The starting design is a 117-residue nanobody modelled against the strands and neighbouring loops of a Streptomyces antibiotic biosynthesis monooxygenase. Every structure and outcome here comes from computation, not from experiment.

Target sequence: MLAIRIHTERGESFERPALGFLSELVARIGADGDHFVIVERLTADPDEYIQVWHDEGEDYQLEHRAGSADRHFRTCLPAAAEVAAFMARWARGEKDWDSGAPWERLDFPPEPADAPALDPQGS

Starting design: QLQLVESGGGLVQAGGSMRLSCAASGFSMPRPIGWHRQAPGKQRELVAKILASRPSYDDSVKGRFTISRDNTKNTVYLQMNSLKVEDTAVYYCAAAPSYYSDNFDYWGQGTQVTVSS

Folding the sequences together gives this model.
């Protein structure tokens, strides 16, 4: 059992699932209304997660956030099995879980000078 | 580079309607989008968001505002009907990096909506 929570576009939520179930969800996505799987740790850190988006017939867009906006990374992968392997290693907390893929950091534009203050605790 | 641009604001009489647009560029896939507003002297508040195709609304705007997405134009709209003076604010479009939380990291510059009596 993994200390994670999974959310899907269908509105499904699964707490402490088995790894095999995560792999099934990754293999399932791609059709309208069912494009993504999001995995978060049960530690309640809203800035730590791994997520995947898949449009049927396209590469998988795999992203993870490692504690802050300036530590948000993506890669594109051709196969569900490869995505599921990365997500499983992430879920187990393996230190080198991300080696073997060409991760890019996502650049955020600077906020406008008068942008409103953000609520750090999201509701 | 990721960018959000709001448009459609302006002056409108109470009871009137207005449509705001949020054009997204540089995104490789659709992101959750939230419309926020900030009136003078008040804290910013989330008024509507759309996660994939699922909208949700603050109670103060339910039944009057509608959020929708046009994926072919990479644009999210906020249709505002039955406008009240209390709706006067700068409206900001924001994108969330996650589909789970309302932690919006990408912000537009804002567009002023002024509702007169």

Numbering runs sequentially along each chain, without an antibody scheme. In the binder's CDR1, Met29 and Pro30 lie against target Trp53, Ser28 hydrogen-bonds to target Arg74, and Arg31 forms a salt bridge with target Glu63. In CDR3, Pro97 through Tyr100 cover the target's strands, Asp105 pairs with target Arg65, and Tyr106 meets Phe108 in a target loop. This design is the running best at the outset, and every swap is made in the binder.

Does P30S+S98G compromise predicted binding relative to the running best? Yes, severely. Binder Pro30 rests on target Trp53, while binder Ser98 lies against target Tyr49 and makes a backbone hydrogen bond to it. The variant cannot be placed reliably. Removing a proline and adding a glycine may loosen both loops, but this trial cannot divide the blame.

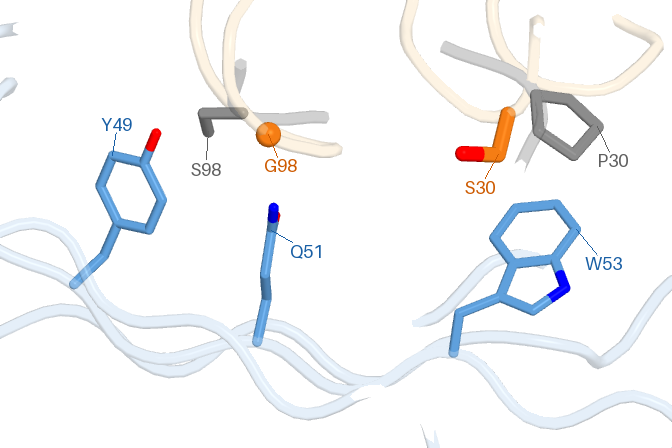
P30S+S98G laid onto the earlier pose near target Tyr49, Gln51 and Trp53, with old side chains gray, new ones orange and target residues blue. Dashes in these pictures mark polar contacts in a single prediction; the description keeps to bonds found in a majority of the models.

True or false: relative to the running best, Y99N would favor binding. False; predicted binding is essentially unaffected, and tyrosine stays. Binder Tyr99 contacts target Phe36, Gln51 and Trp53. Asparagine still reaches both aromatic rings and makes a backbone hydrogen bond to target Gln51. Binder Ser98 loses its bond to target Tyr49 while binder Ser28 gains one to target Glu63, so the changes may cancel.

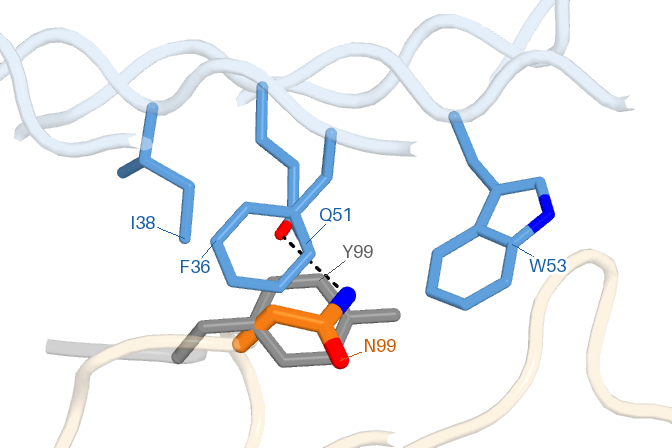
Y99N beside target Phe36, Ile38, Gln51 and Trp53.

Is P97D tolerated without loss of affinity? No, predicted affinity falls, and the swap is dropped. Binder Pro97 sits against target Arg65 and hydrogen-bonds through its backbone to target Gln51. Aspartate might seem a natural partner for arginine, but no dependable pose emerges. Burying a charge here may cost more than any pairing returns.

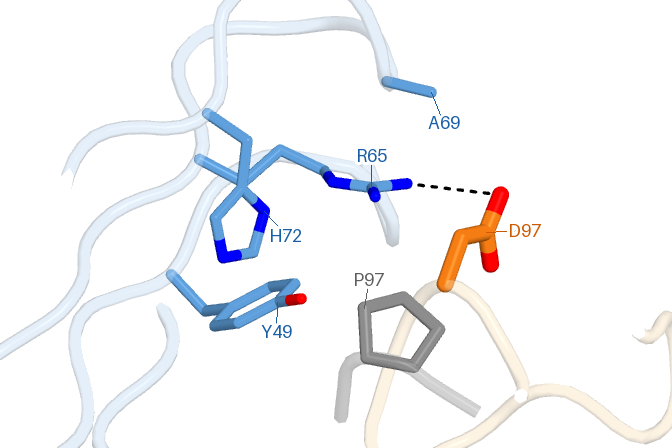
P97D near target Tyr49, Arg65 and His72.

Does Y100D+D105L strengthen or weaken the complex? It greatly weakens the modelled complex, leaving the pose uncertain and the running best unchanged. The binder gives up both the Tyr100 ring that lies on target His7 and the Asp105 carboxylate that pairs with target Arg65. Leucine cannot form that salt bridge, though either swap could contribute.

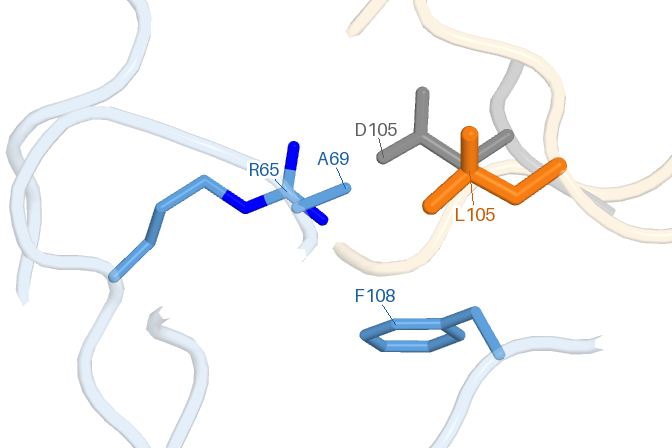
D105L near target Arg65, Ala69 and Phe108.

If M29F+D105Y were adopted, would it be worth keeping for binding purposes? No, predicted binding declines sharply. Binder Met29 fits against target Trp53 and Gln61, where a rigid ring may be harder to accommodate. Tyrosine at binder position 105 also removes the charge facing target Arg65. With no trustworthy placement for the variant, both explanations remain inferences.

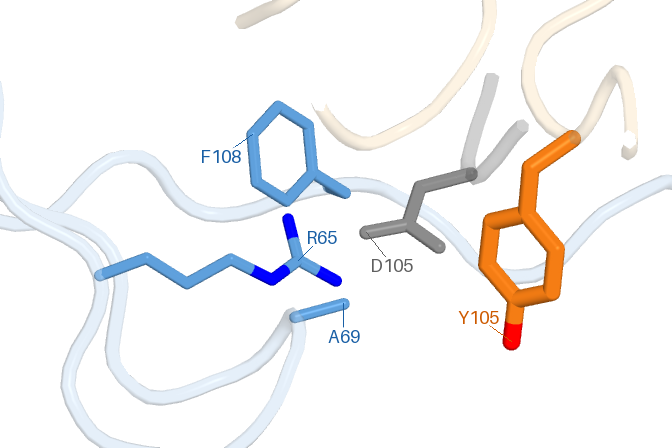
D105Y near target Arg65, Ala69 and Phe108.

Is the interaction likely to be reinforced by Y100M? No, it is predicted to stay much as it is. Methionine keeps binder Tyr100's contact with target His7 and also reaches target Ile38. A flexible hydrophobic chain apparently serves about as well as the ring on this strand surface. Without a gain, tyrosine is retained.

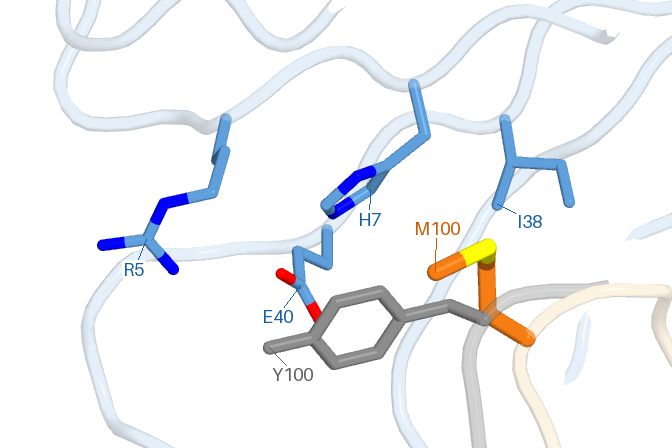
Y100M beside target Arg5, His7, Ile38 and Glu40.

Does M29G+D105A compromise binding relative to the running best? Yes, computed binding suffers, and neither swap is kept. Glycine only grazes target Trp53, where binder Met29 makes fuller contact, and alanine trades the salt bridge with target Arg65 for glancing contact with target Pro110 and Glu111. The binder shifts, bringing its Pro30 onto target Phe36, Ile38 and Gln51, while its Pro97 and Ser98 lose their backbone hydrogen bonds. Trimming both side chains seems to unseat CDR3.

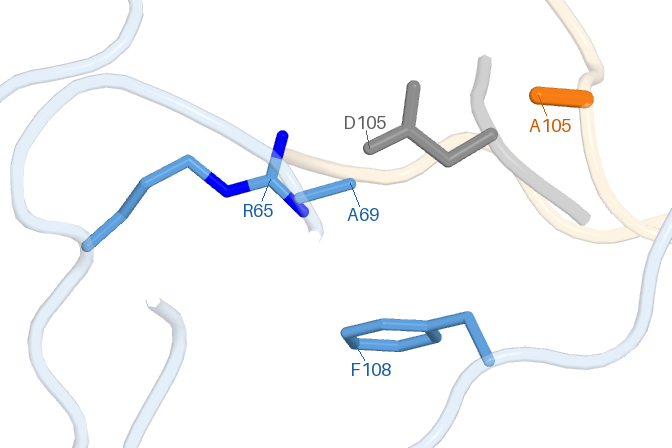
D105A near target Arg65, Ala69 and Phe108.

True or false: relative to the running best, Y99P would favor binding. False; the prediction hardly moves, so Tyr99 remains in the binder. Proline keeps contact with target Phe36 and exchanges target Gln51 and Trp53 for Ile38, a plausible partner for its nonpolar ring. As with asparagine, binder Ser28 gains a hydrogen bond to target Glu63 and binder Ser98 loses its bond to target Tyr49.

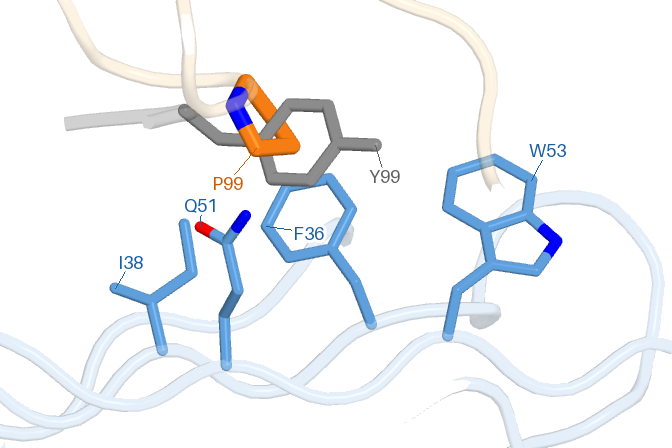
Y99P beside target Phe36, Ile38, Gln51 and Trp53.

Is D105I tolerated without loss of affinity? No, much of the predicted affinity is lost, and the variant finds no convincing pose. This trial isolates binder Asp105, replacing the partner of target Arg65 with a branched hydrocarbon. Together with the paired swaps to leucine, tyrosine and alanine, it suggests that the salt bridge matters. Aspartate stays.

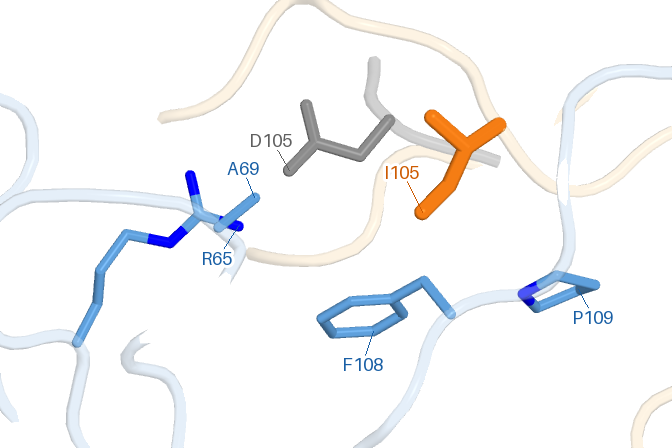
D105I near target Arg65, Phe108 and Pro109.

Does M29D+Y99P strengthen or weaken the complex? It weakens the predicted complex and is set aside. Unlike binder Met29, aspartate only brushes target Trp53 and Gln61, and the pose moves. Binder Pro99 again contacts target Phe36 and Ile38. Since Y99P alone is about neutral, M29D is the likelier cause, perhaps because a short, charged side chain suits the tryptophan surface poorly.

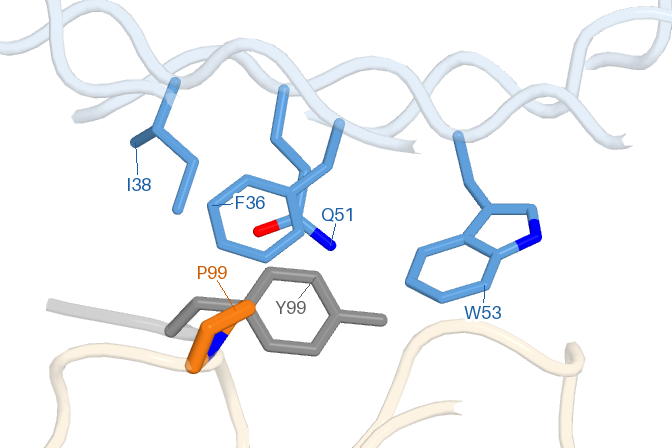
Y99P in the paired variant, beside target Phe36, Ile38, Gln51 and Trp53.

If M29G+S98G were adopted, would it be worth keeping? No, binding is expected to decline. The binder loses the side chain that meets target Trp53 and Gln61, along with the one beside target Tyr49. Glycine can still make backbone hydrogen bonds, so lost packing or added flexibility may be responsible, but the pose is too uncertain to tell.

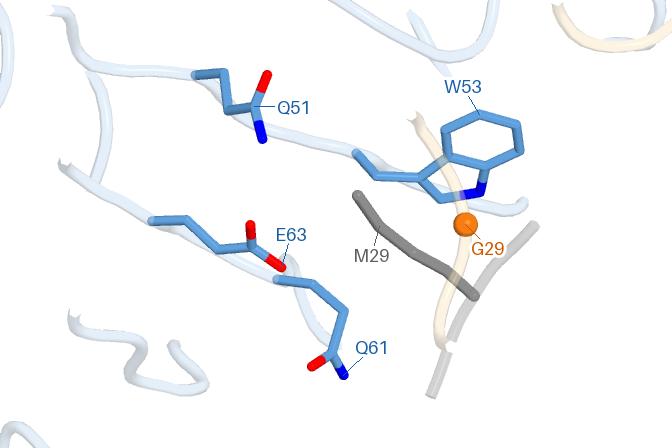
M29G laid onto the earlier pose near target Gln51, Trp53, Gln61 and Glu63.

Is the interaction likely to be reinforced by P30N+Y106L? Yes, it is predicted to be reinforced, and this variant becomes the running best. Binder Asn30 keeps proline's contact with target Trp53. Binder Leu106 keeps tyrosine's contact with target Phe108 and adds target Pro109, suggesting a better fit to this nonpolar stretch of loop. As the pose shifts, binder Leu2 reaches target Asp107 and binder Met29 leaves target Trp53. This trial alone cannot credit either swap.

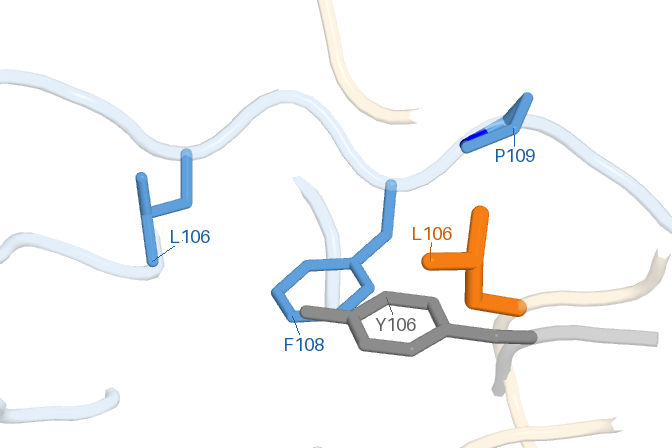
The binder's Y106L beside the target's Leu106, Phe108 and Pro109.

Does S98W compromise binding relative to the running best? Yes, predicted binding is poorer, so serine stays. Tryptophan still lies against target Tyr49 and extends to target Glu40, but it lacks the backbone hydrogen bond of binder Ser98. New contacts appear elsewhere, including binder Tyr92 with target Pro112. Earlier variants lose the same bond without harm, so the ring's bulk may be part of the problem.

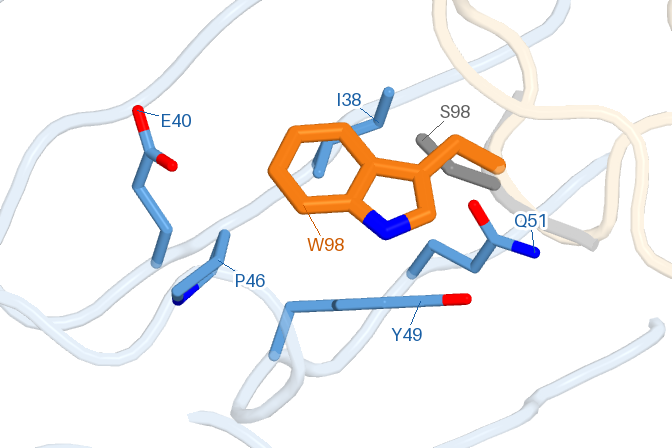
S98W beside target Ile38, Glu40, Tyr49 and Gln51.

True or false: relative to the running best, A52L would favor binding. True, according to the prediction, and the swap is carried forward. In CDR2, binder Ala52 touches target Trp53, whereas leucine settles against target Phe36, which binder Leu51 vacates. The pose adjusts, adding hydrogen bonds from the binder's Gly26 backbone to target Arg74 and from binder Arg44 to the target's Pro112 backbone. The gain may come from the larger hydrophobic side chain, the new seating or both.

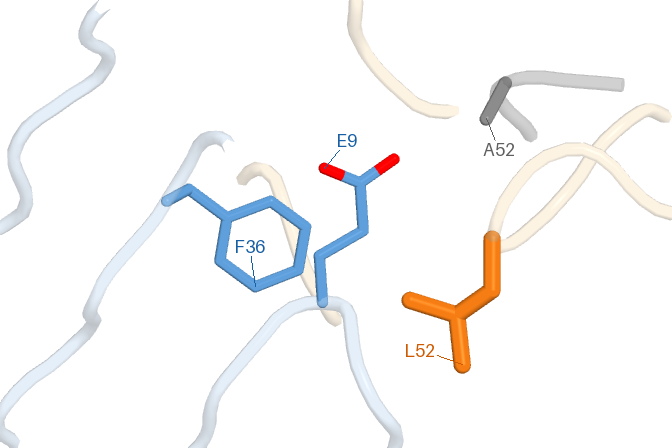
A52L near target Glu9 and Phe36, with the old binder laid onto the new pose.

Is L106Y tolerated without loss of affinity? No, computed affinity drops steeply, and leucine is kept. Binder Leu106 fits against target Phe108 and Pro109, and restoring tyrosine leaves the binder without a reliable placement. The longer, polar-tipped ring may not fit the current seating. This supports a role for Y106L in the earlier pair, although the effect of P30N alone remains unknown.

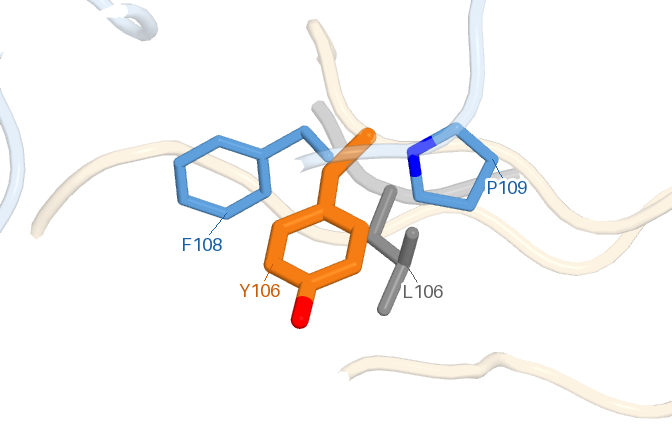
L106Y beside target Phe108 and Pro109.

Does P97A strengthen or weaken the complex? It strengthens the modelled complex and joins the running best. Alanine preserves binder Pro97's backbone hydrogen bond to target Gln51 and its contact with target Phe108, but no longer touches target Arg65. Binder Phe27 now meets target Leu106, and binder Tyr100 hydrogen-bonds to target His7. A small neutral residue may let CDR3 relax without the charge that aspartate brings.

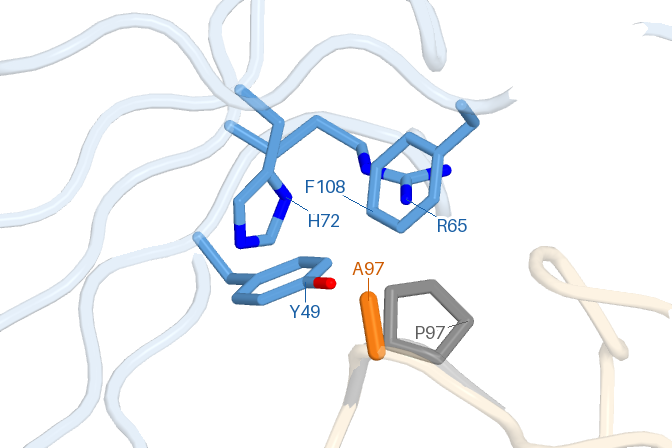
P97A near target Tyr49, Arg65, His72 and Phe108.

If Y99A were adopted, would it be worth keeping for binding purposes? No, predicted binding declines greatly. Alanine retains binder Tyr99's contacts with target Phe36 and Trp53 and its backbone bond to target Gln51, but no longer packs against that glutamine. Binder Phe27 leaves target Leu106 and Phe108, binder Ala97 switches its backbone bond from target Gln51 to Tyr49, and binder Asn30 gains a bond to target Gln61. Since asparagine and proline are tolerated in the starting design, ring loss alone is an incomplete explanation. Alanine may be too small, or this pose may depend more on tyrosine.

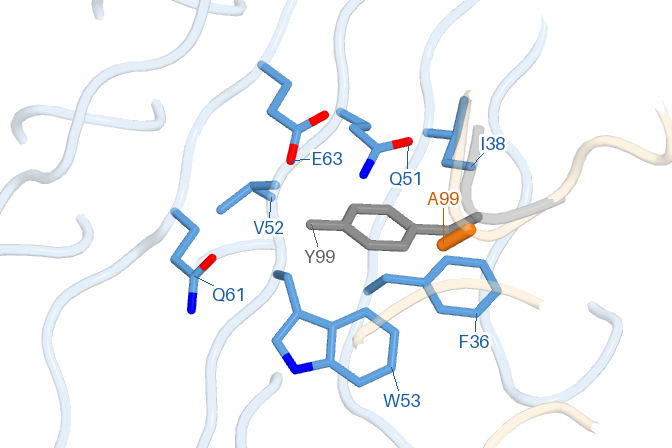
Y99A beside target Phe36, Ile38, Gln51 and Trp53.

The best design overall carries P30N+A52L+P97A+Y106L. Its predicted binding is far better than that of the start, and its interface is modelled with confidence.

Final design: QLQLVESGGGLVQAGGSMRLSCAASGFSMNRPIGWHRQAPGKQRELVAKILLSRPSYDDSVKGRFTISRDNTKNTVYLQMNSLKVEDTAVYYCAAAASYYSDNFDLWGQGTQVTVSS

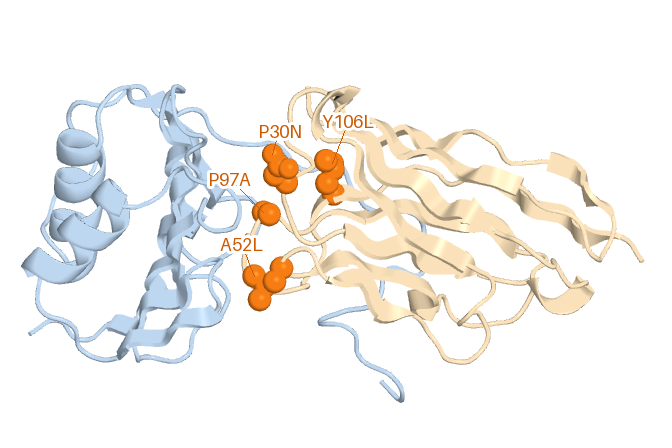
The whole final complex, with the target pale blue, the binder pale orange and the side chains that differ from the start as orange spheres.

For this target, the predictions favor a binder that combines charge pairing with well-fitted nonpolar contacts. Binder Asp105 should face target Arg65, since every variant lacking it fares worse. Binder Arg31 supplies another salt bridge, to target Glu63, though no trial tests it. Leucine is favored at binder position 106, against target Phe108 and Pro109, and at position 52, against target Phe36.

Along the target's strands, the favored CDR3 has a small, neutral Ala97 and a compact Ser98, whose backbones bond to target Gln51 and Tyr49 respectively. Binder Tyr99 covers target Phe36 and Trp53, and binder position 100 suits a sizeable, largely hydrophobic side chain against target His7 and Ile38. Framework residues, including Leu2, Arg44 and Trp107, engage the target loop running from Leu106 to Asp114, but are also untested.

In the binder, the predictions argue against aspartate at 97, tryptophan at 98 and nonpolar replacements at 105, and, in the later poses, against alanine at 99 or tyrosine at 106. Glycine at 29 or 98 and aspartate at 29 also look unfavorable, though that evidence comes only from paired swaps.